# Recognition of a winged helix-turn-helix regulator by a nanobody

The surface this nanobody covers is largely helical, a patch of hydrophobic side chains bordered by acidic and basic ones. It belongs to a winged helix-turn-helix transcriptional regulator from a Christensenellaceae bacterium.

Target sequence: MTLYPAYEKSMQTCIRVNPEEQTVNIGKNTIDLTQQECLLLLTLAKKPCATVSREELLFIAWDCCYPIKTRTVDVHIARLRKKIGRRLIKTERGKGYSLQAIKLN

Starting nanobody: QVQLQESGGGLVQAGGSLRLSCAASGITFDRPYLAWYRQTPGKQRERIAIIAIEEYITYVDSVKGRFTISRDDAKNTMYLQMNSLIPEDTAVYYCNLRQFRGGGPTKFWGRGTQVTVSS

Structure prediction before any mutation:
Amino acid sequence: MTLYPAYEKSMQTCIRVNPEEQTVNIGKNTIDLTQQECLLLLTLAKKPCATVSREELLFIAWDCCYPIKTRTVDVHIARLRKKIGRRLIKTERGKGYSLQAIKLN
Amino acid sequence: QVQLQESGGGLVQAGGSLRLSCAASGITFDRPYLAWYRQTPGKQRERIAIIAIEEYITYVDSVKGRFTISRDDAKNTMYLQMNSLIPEDTAVYYCNLRQFRGGGPTKFWGRGTQVTVSS
Repeated sequence: MTLYPAYEKSMQTCIRVNPEEQTVNIGKNTIDLTQQECLLLLTLAKKPCATVSREELLFIAWDCCYPIKTRTVDVHIARLRKKIGRRLIKTERGKGYSLQAIKLN
Repeated sequence: QVQLQESGGGLVQAGGSLRLSCAASGITFDRPYLAWYRQTPGKQRERIAIIAIEEYITYVDSVKGRFTISRDDAKNTMYLQMNSLIPEDTAVYYCNLRQFRGGGPTKFWGRGTQVTVSS
């Protein structure tokens, strides 16, 4: 899936998520992701700019039949932000996270 | 009254293949997350594959390249094609349906189907 940052006018900074390789391309750079980071990014990218709850992110990235603390999601989002750029992921206070991107038709 | 029913399990020799089916009925909501889990005695259930809207598919490393999850929306059926089976794949296999809404997640499980891989 190909996306562009919502906060840039230029379409030269392409975001491409590669689930099979567990990588993301930010422009020319290829960044390695853990399985959890890749799943978080994919889930956020399904609905760009829409809020995804911590509960949904936890389910996708951490398969657990019993509760895991939703704070685990926050830790991994912080790691993902350091890898791909802090401006791409917005914290939606009390609700979850969103990917600040647009999908061209 | 969502009901999930697995079928296609059984005994197979190592190196063999099986195809599991999960038939769903009573679905009243759109596009849930669909997953296969397995469980060996004394261990927790493990999610081995998940398929979501727009064909997002992931596998645990132990089954990557050997197992393929798919669905047929017209039949409300999910499949797990299992190739190159090894004795470690012996388990009860469950299908799972989950959807997230503002009020929290809704989840359903099948009854499970036994897969036994003999050496």

Numbering runs sequentially along each chain rather than by an antibody scheme. All structures and binding changes here are computed, reflecting how a predictive model rates each mutant's interface, and none is measured.

At the outset, the nanobody's Tyr33, Ile50, Arg98 and Phe100 surround the target's Phe59, while its framework residues Tyr37 and Arg47 reach the target's Asp63. Each mutant is built on and compared with the baseline, the best design up to that point.

## 1. R98E

R98E, in CDR3, is expected to leave affinity essentially unchanged. Glutamate lies against the target's Phe59 just as arginine does, which suggests that charge matters little to this contact. The baseline keeps Arg98.

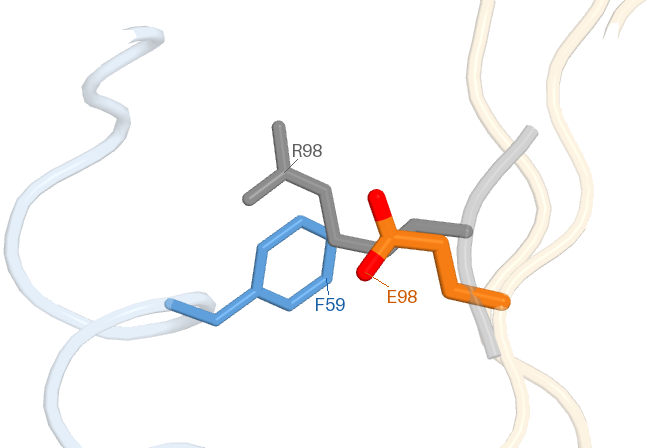
R98E beside the target's Phe59, with the old side chain gray, the new one orange and target residues blue. Dashes in these pictures mark polar contacts in a single prediction; the text follows the consensus of the predictions, so the two can differ.

## 2. F100L and P105I

Together, the CDR3 mutations F100L and P105I are computed to be unfavorable. The nanobody's Phe100 normally rests on the target's Glu55, Glu56 and Phe59, whereas Pro105 only grazes Glu55. The mutant cannot be placed reliably on the target. Loss of the aromatic ring is a plausible cause, but the two changes are not separated, and neither is kept.

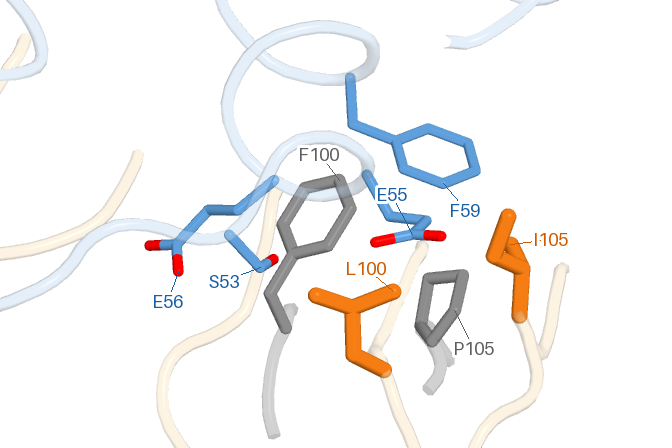
F100L and P105I with the target's Glu55, Glu56 and Phe59.

## 3. F100H

F100H is expected to reduce affinity, and the baseline stands. No dependable binding orientation emerges. Histidine retains a flat ring but is smaller and more polar, so it may be a poor partner for the target's Phe59 and the aliphatic parts of Glu55 and Glu56.

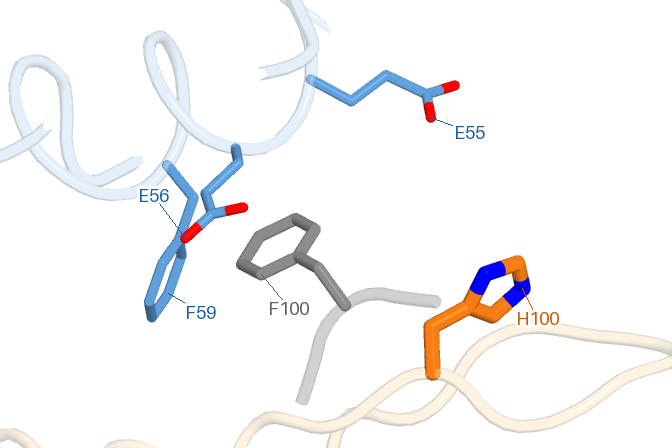
F100H overlaid on the baseline pose, near the target's Glu55, Glu56 and Phe59.

## 4. Y33F

The CDR1 mutation Y33F is computed to be unfavorable and is discarded. Tyrosine here hydrogen-bonds to the target's Glu56 and lies against Phe59 and Ile60; with phenylalanine, the arrangement of the complex becomes uncertain. Since only a hydroxyl is removed, that hydrogen bond probably helps anchor the nanobody.

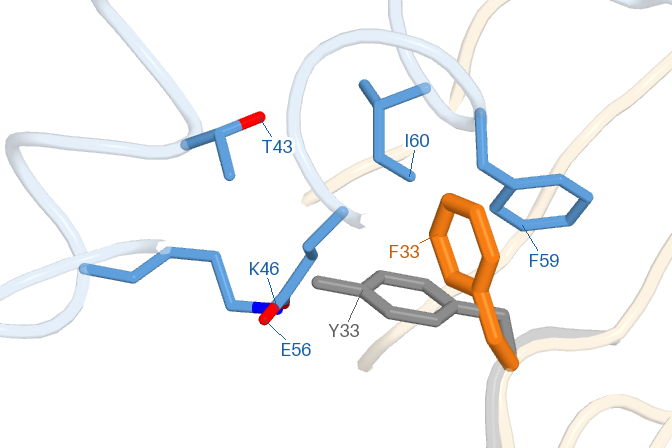
Y33F overlaid on the baseline pose, near the target's Glu56, Phe59 and Ile60.

## 5. Y56V and N96L

Combining Y56V in CDR2 with N96L in CDR3 is expected to reduce affinity. In the baseline, the nanobody's Tyr56 covers the target's Leu42 and Lys46, and Asn96 brushes the target's Phe59. Valine may be too short to stand in for tyrosine, but the mutant has no trustworthy pose and either mutation could be responsible. Both are dropped.

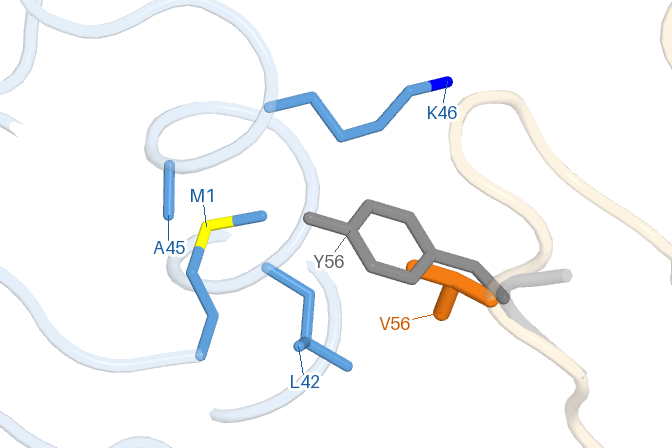
Y56V overlaid on the baseline pose, near the target's Leu42 and Lys46.

## 6. Y33N and F100L

The pair Y33N and F100L is computed to be unfavorable and is not retained. It removes the rings that meet the target's Glu56 and Phe59, and the nanobody's placement is left unresolved. Asparagine can form hydrogen bonds but lacks tyrosine's reach, although its share of the loss is unknown.

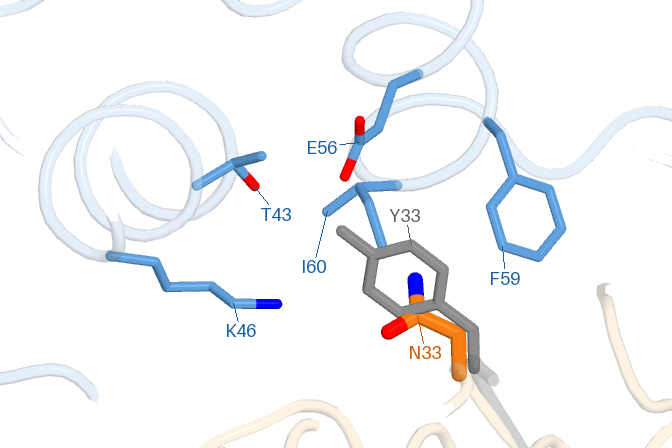
Y33N overlaid on the baseline pose, near the target's Glu56, Phe59 and Ile60.

## 7. F100I

With F100I, affinity is expected to fall, so Phe100 stays. The mutant finds no well-defined seat on the target. Isoleucine is hydrophobic but branched, which suggests that the surface formed by the target's Glu55, Glu56 and Phe59 needs a broad, flat partner as well as a nonpolar one.

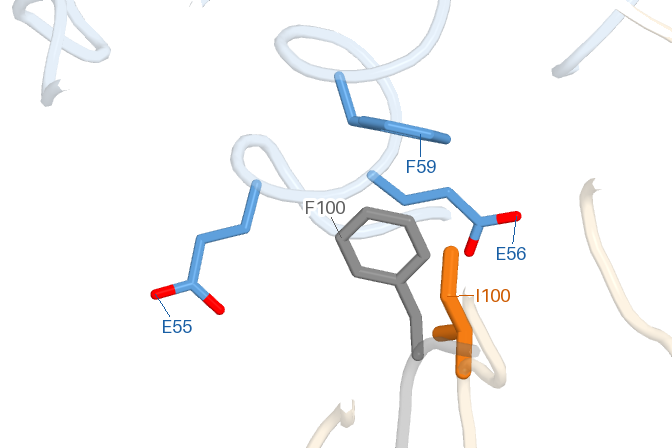
F100I overlaid on the baseline pose, near the target's Glu55, Glu56 and Phe59.

## 8. R98V and P105A

The CDR3 mutations R98V and P105A are together computed to be favorable, and this mutant becomes the baseline. Valine preserves arginine's contact with the target's Phe59, while alanine gives up proline's faint touch on Glu55. Elsewhere, the nanobody's Ile53 now meets the target's Lys46. A compact nonpolar residue may suit the neighboring ring, or the loop may settle differently without proline; neither mutation can be credited alone.

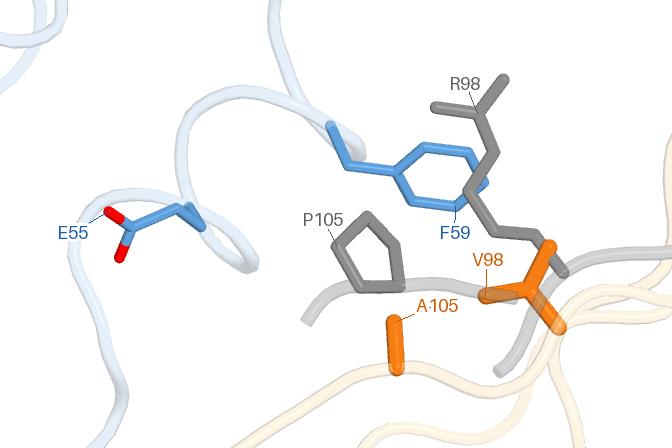
R98V and P105A with the target's Glu55 and Phe59.

## 9. T58H

T58H, in CDR2, is computed to be about neutral and is not adopted. Histidine keeps threonine's contact with the target's Leu39 and extends to Gln35, while the nanobody's Tyr56 gains a hydrogen bond to the target's Thr43. However, the nanobody's Tyr33 and Ile50 part from the target's Phe59, and Ile53 from the target's Lys46. Gains and losses appear to cancel.

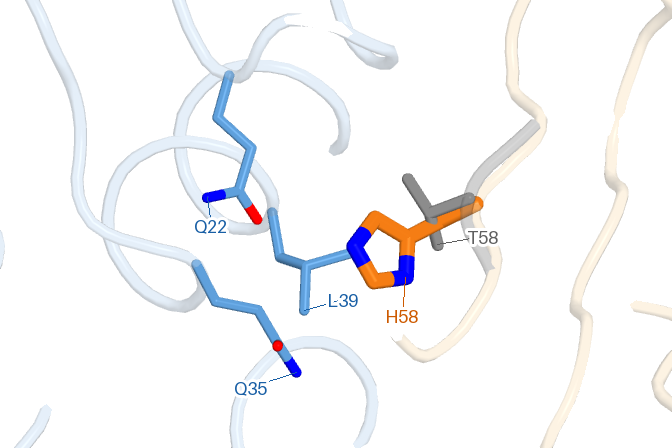
T58H near the target's Gln35 and Leu39, with the baseline overlaid on the mutant's pose.

## 10. A52V

The CDR2 mutation A52V is expected to enhance affinity. Alanine makes no consistent contact, whereas valine reaches the target's Leu42 and Ile60. Its extra methyl groups probably fill a hydrophobic gap between these helical residues. Val52 joins the baseline.

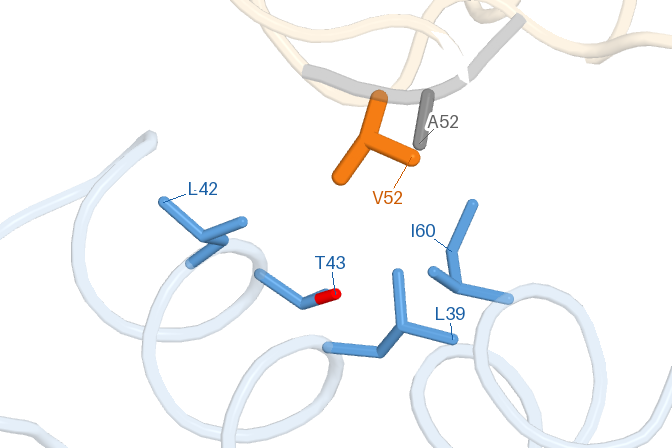
A52V among the target's Leu39, Leu42, Thr43 and Ile60.

## 11. V52T

V52T is expected to reduce affinity sharply, and valine is retained. Threonine loses hold of the target's Leu42 and Ile60, and the nanobody shifts. Its Tyr33 leaves the target's Lys46, and both the Tyr37 hydrogen bond and the Arg47 salt bridge to the target's Asp63 disappear. Threonine and valine are nearly the same shape, so the likely cost is a hydroxyl in nonpolar surroundings.

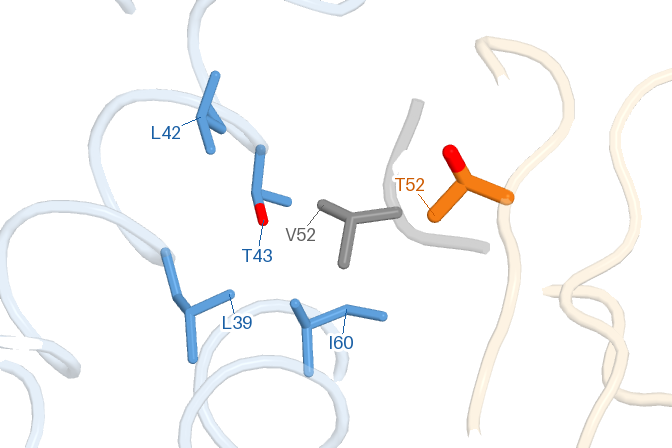
V52T among the target's Leu39, Leu42, Thr43 and Ile60.

## 12. I53L

I53L, also in CDR2, is computed to be unfavorable. Both isomers lie against the target's Lys46, so the contacts do not explain the difference. Ile53 remains.

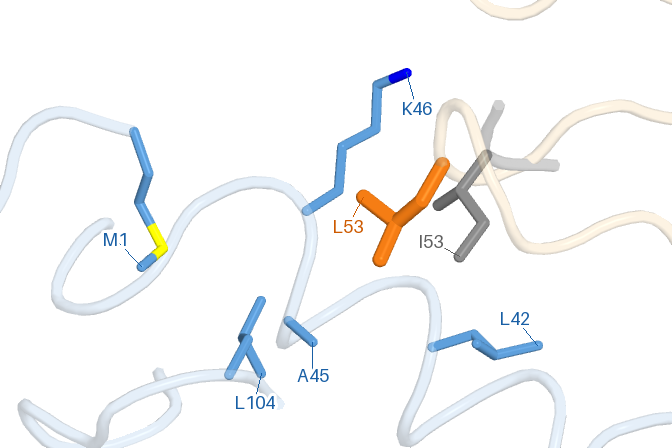
I53L near the target's Met1, Leu42 and Lys46.

## 13. K107Q

No appreciable change in affinity is expected from K107Q in CDR3. Lysine skims the target's Cys65, and glutamine skims both Cys65 and Phe59. Such marginal contacts seem to contribute little, and the baseline keeps lysine.

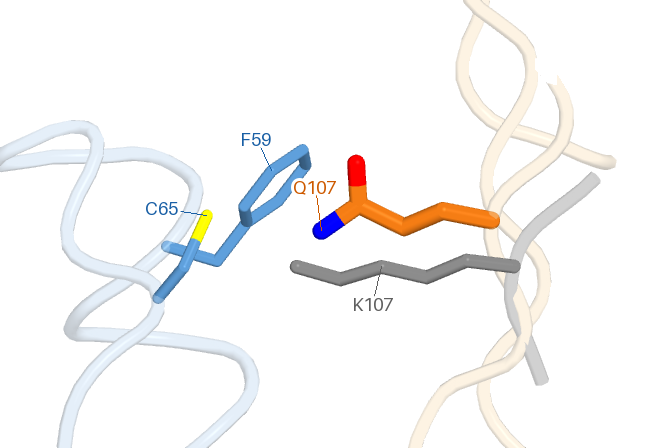
K107Q near the target's Phe59 and Cys65.

## 14. I50Y and F100K

Pairing I50Y in CDR2 with F100K is computed to be strongly unfavorable, and both are set aside. Each original residue touches the target's Phe59, and the mutant yields no credible arrangement. Tyrosine may crowd the site, and lysine may be a poor substitute for a ring despite the target's nearby glutamates, but their effects cannot be disentangled.

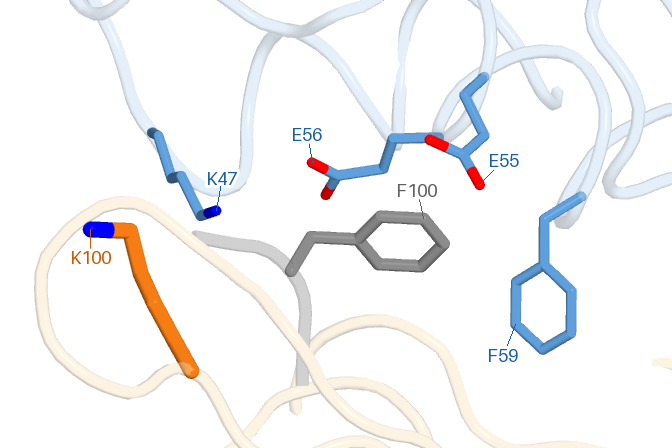
F100K overlaid on the baseline pose, near the target's Glu55, Glu56 and Phe59.

## 15. V98A

V98A is computed to make little difference, so Val98 stays. Even alanine reaches the target's Phe59. Together with the neutral R98E mutant, this points to a tolerant position.

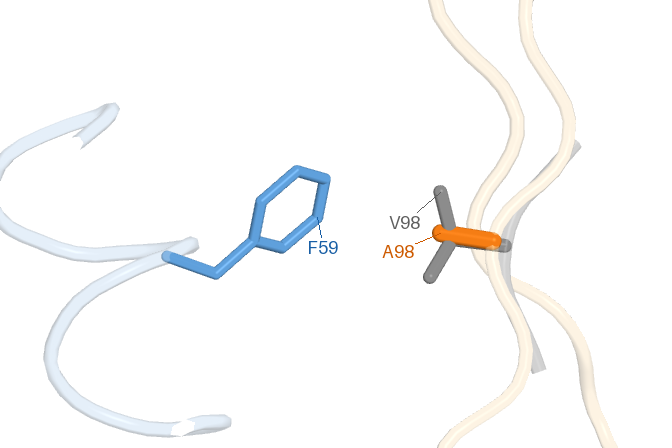
V98A beside the target's Phe59.

## 16. T58H

Introduced into the present baseline, T58H is expected to enhance affinity, and it is carried forward. Histidine again adds the target's Gln35 to the Leu39 contact, this time with no losses elsewhere. The background differs from that of mutant 9 only by A52V, so valine may steady the interface enough for the added contact to pay off.

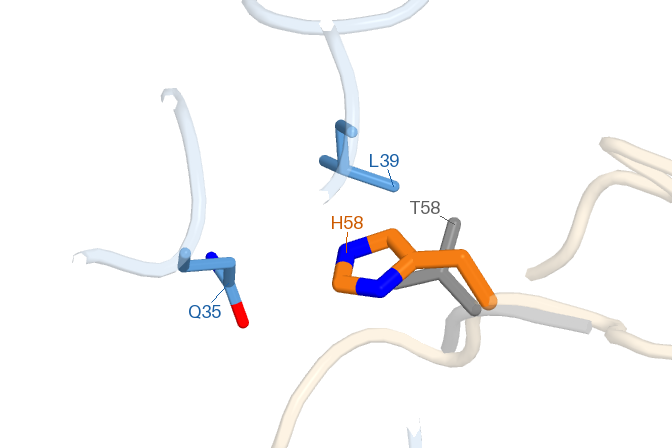
T58H with the target's Gln35 and Leu39.

## 17. I50Q

A large reduction in affinity is expected from I50Q, which is not kept. Isoleucine sits against the target's Phe59, whereas glutamine merely brushes Ile60. The nanobody's Val52 trades the target's Ile60 for Leu39, and Phe100 loses the target's Glu55. A polar amide seems to unsettle this hydrophobic cluster.

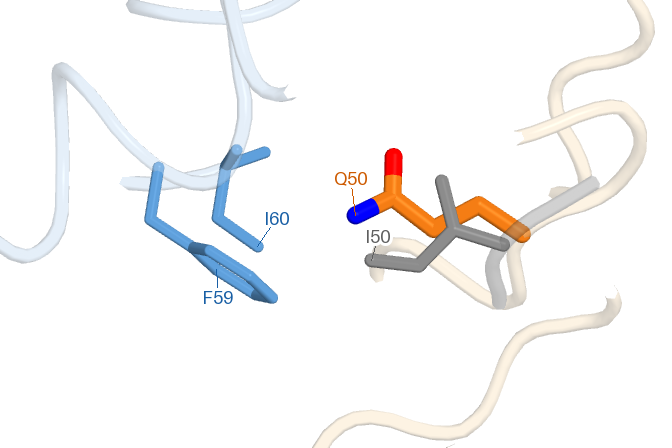
I50Q beside the target's Phe59 and Ile60.

## 18. F100A

F100A is computed to be highly unfavorable, leaving the baseline in place. Alanine retains the target's Glu56 but loses Glu55 and Phe59. The nanobody's Tyr33 also parts from Phe59, its Arg31 loses a hydrogen bond to the target's Lys46 backbone, and its Arg47 loses the Asp63 salt bridge. New contacts, from the nanobody's Val52 to the target's Leu42 and Lys46 and from Lys107 to Phe59, do not compensate. The phenyl ring appears to organize the interface beyond its own neighborhood.

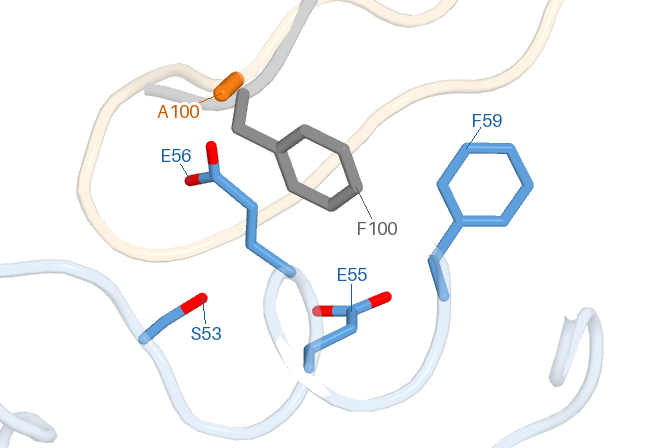
F100A with the target's Glu55, Glu56 and Phe59.

## 19. Y33W

Y33W is expected to reduce affinity substantially and is not adopted. Tryptophan keeps the hydrogen bond to the target's Glu56 and the contacts with Lys46 and Ile60, but exchanges Phe59 for Thr43. The nanobody's Val52 also loses the target's Ile60. Read alongside Y33F, this suggests that the site needs both a hydrogen-bond donor and a ring of the right size.

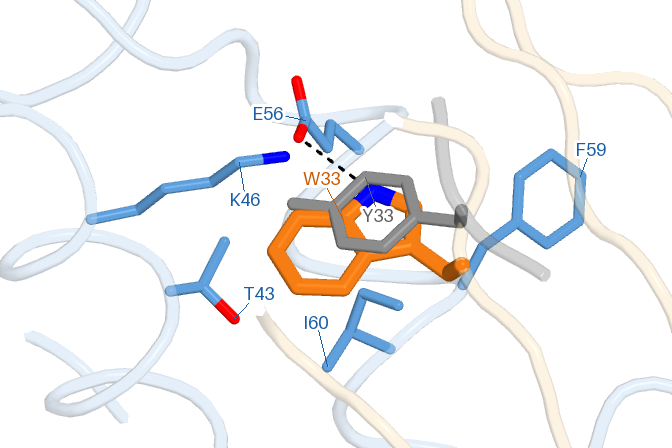
Y33W among the target's Thr43, Lys46, Glu56, Phe59 and Ile60.

## What the target asks of a binder

The best design is mutant 16, which carries A52V, T58H, R98V and P105A. Its interface is modelled with confidence and computed to be far more favorable than the starting one.

Final nanobody: QVQLQESGGGLVQAGGSLRLSCAASGITFDRPYLAWYRQTPGKQRERIAIIVIEEYIHYVDSVKGRFTISRDDAKNTMYLQMNSLIPEDTAVYYCNLVQFRGGGATKFWGRGTQVTVSS

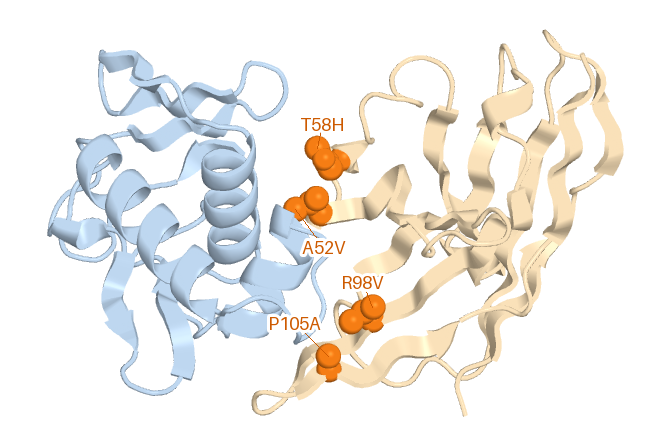
The final complex, with the target pale blue, the nanobody pale orange and side chains that differ from the start as orange spheres.

The predictions favor a closely fitted hydrophobic core around the target's Phe59 and Ile60. On the nanobody, this means phenylalanine at 100, isoleucine at 50, valine at 52, and tyrosine at 33 to hydrogen-bond with the target's Glu56. At the edge, they favor isoleucine over leucine at 53, and histidine at 58 once Val52 is present. The nanobody's positions 98 and 107 appear more forgiving.

Polar anchors flank the modelled core: the nanobody's Arg31 bonds to the target's Lys46 backbone, Tyr37 and Arg47 to the target's Asp63, and Arg47 also to the backbone of Phe59 and Ile60. These nanobody residues are never mutated, and Tyr56 is changed only in a pair, so their individual worth is unknown.

The predictions argue against polar side chains at the nanobody's positions 50 and 52, against smaller or nonaromatic replacements for Phe100, and against either stripping the hydroxyl from Tyr33 or enlarging its ring.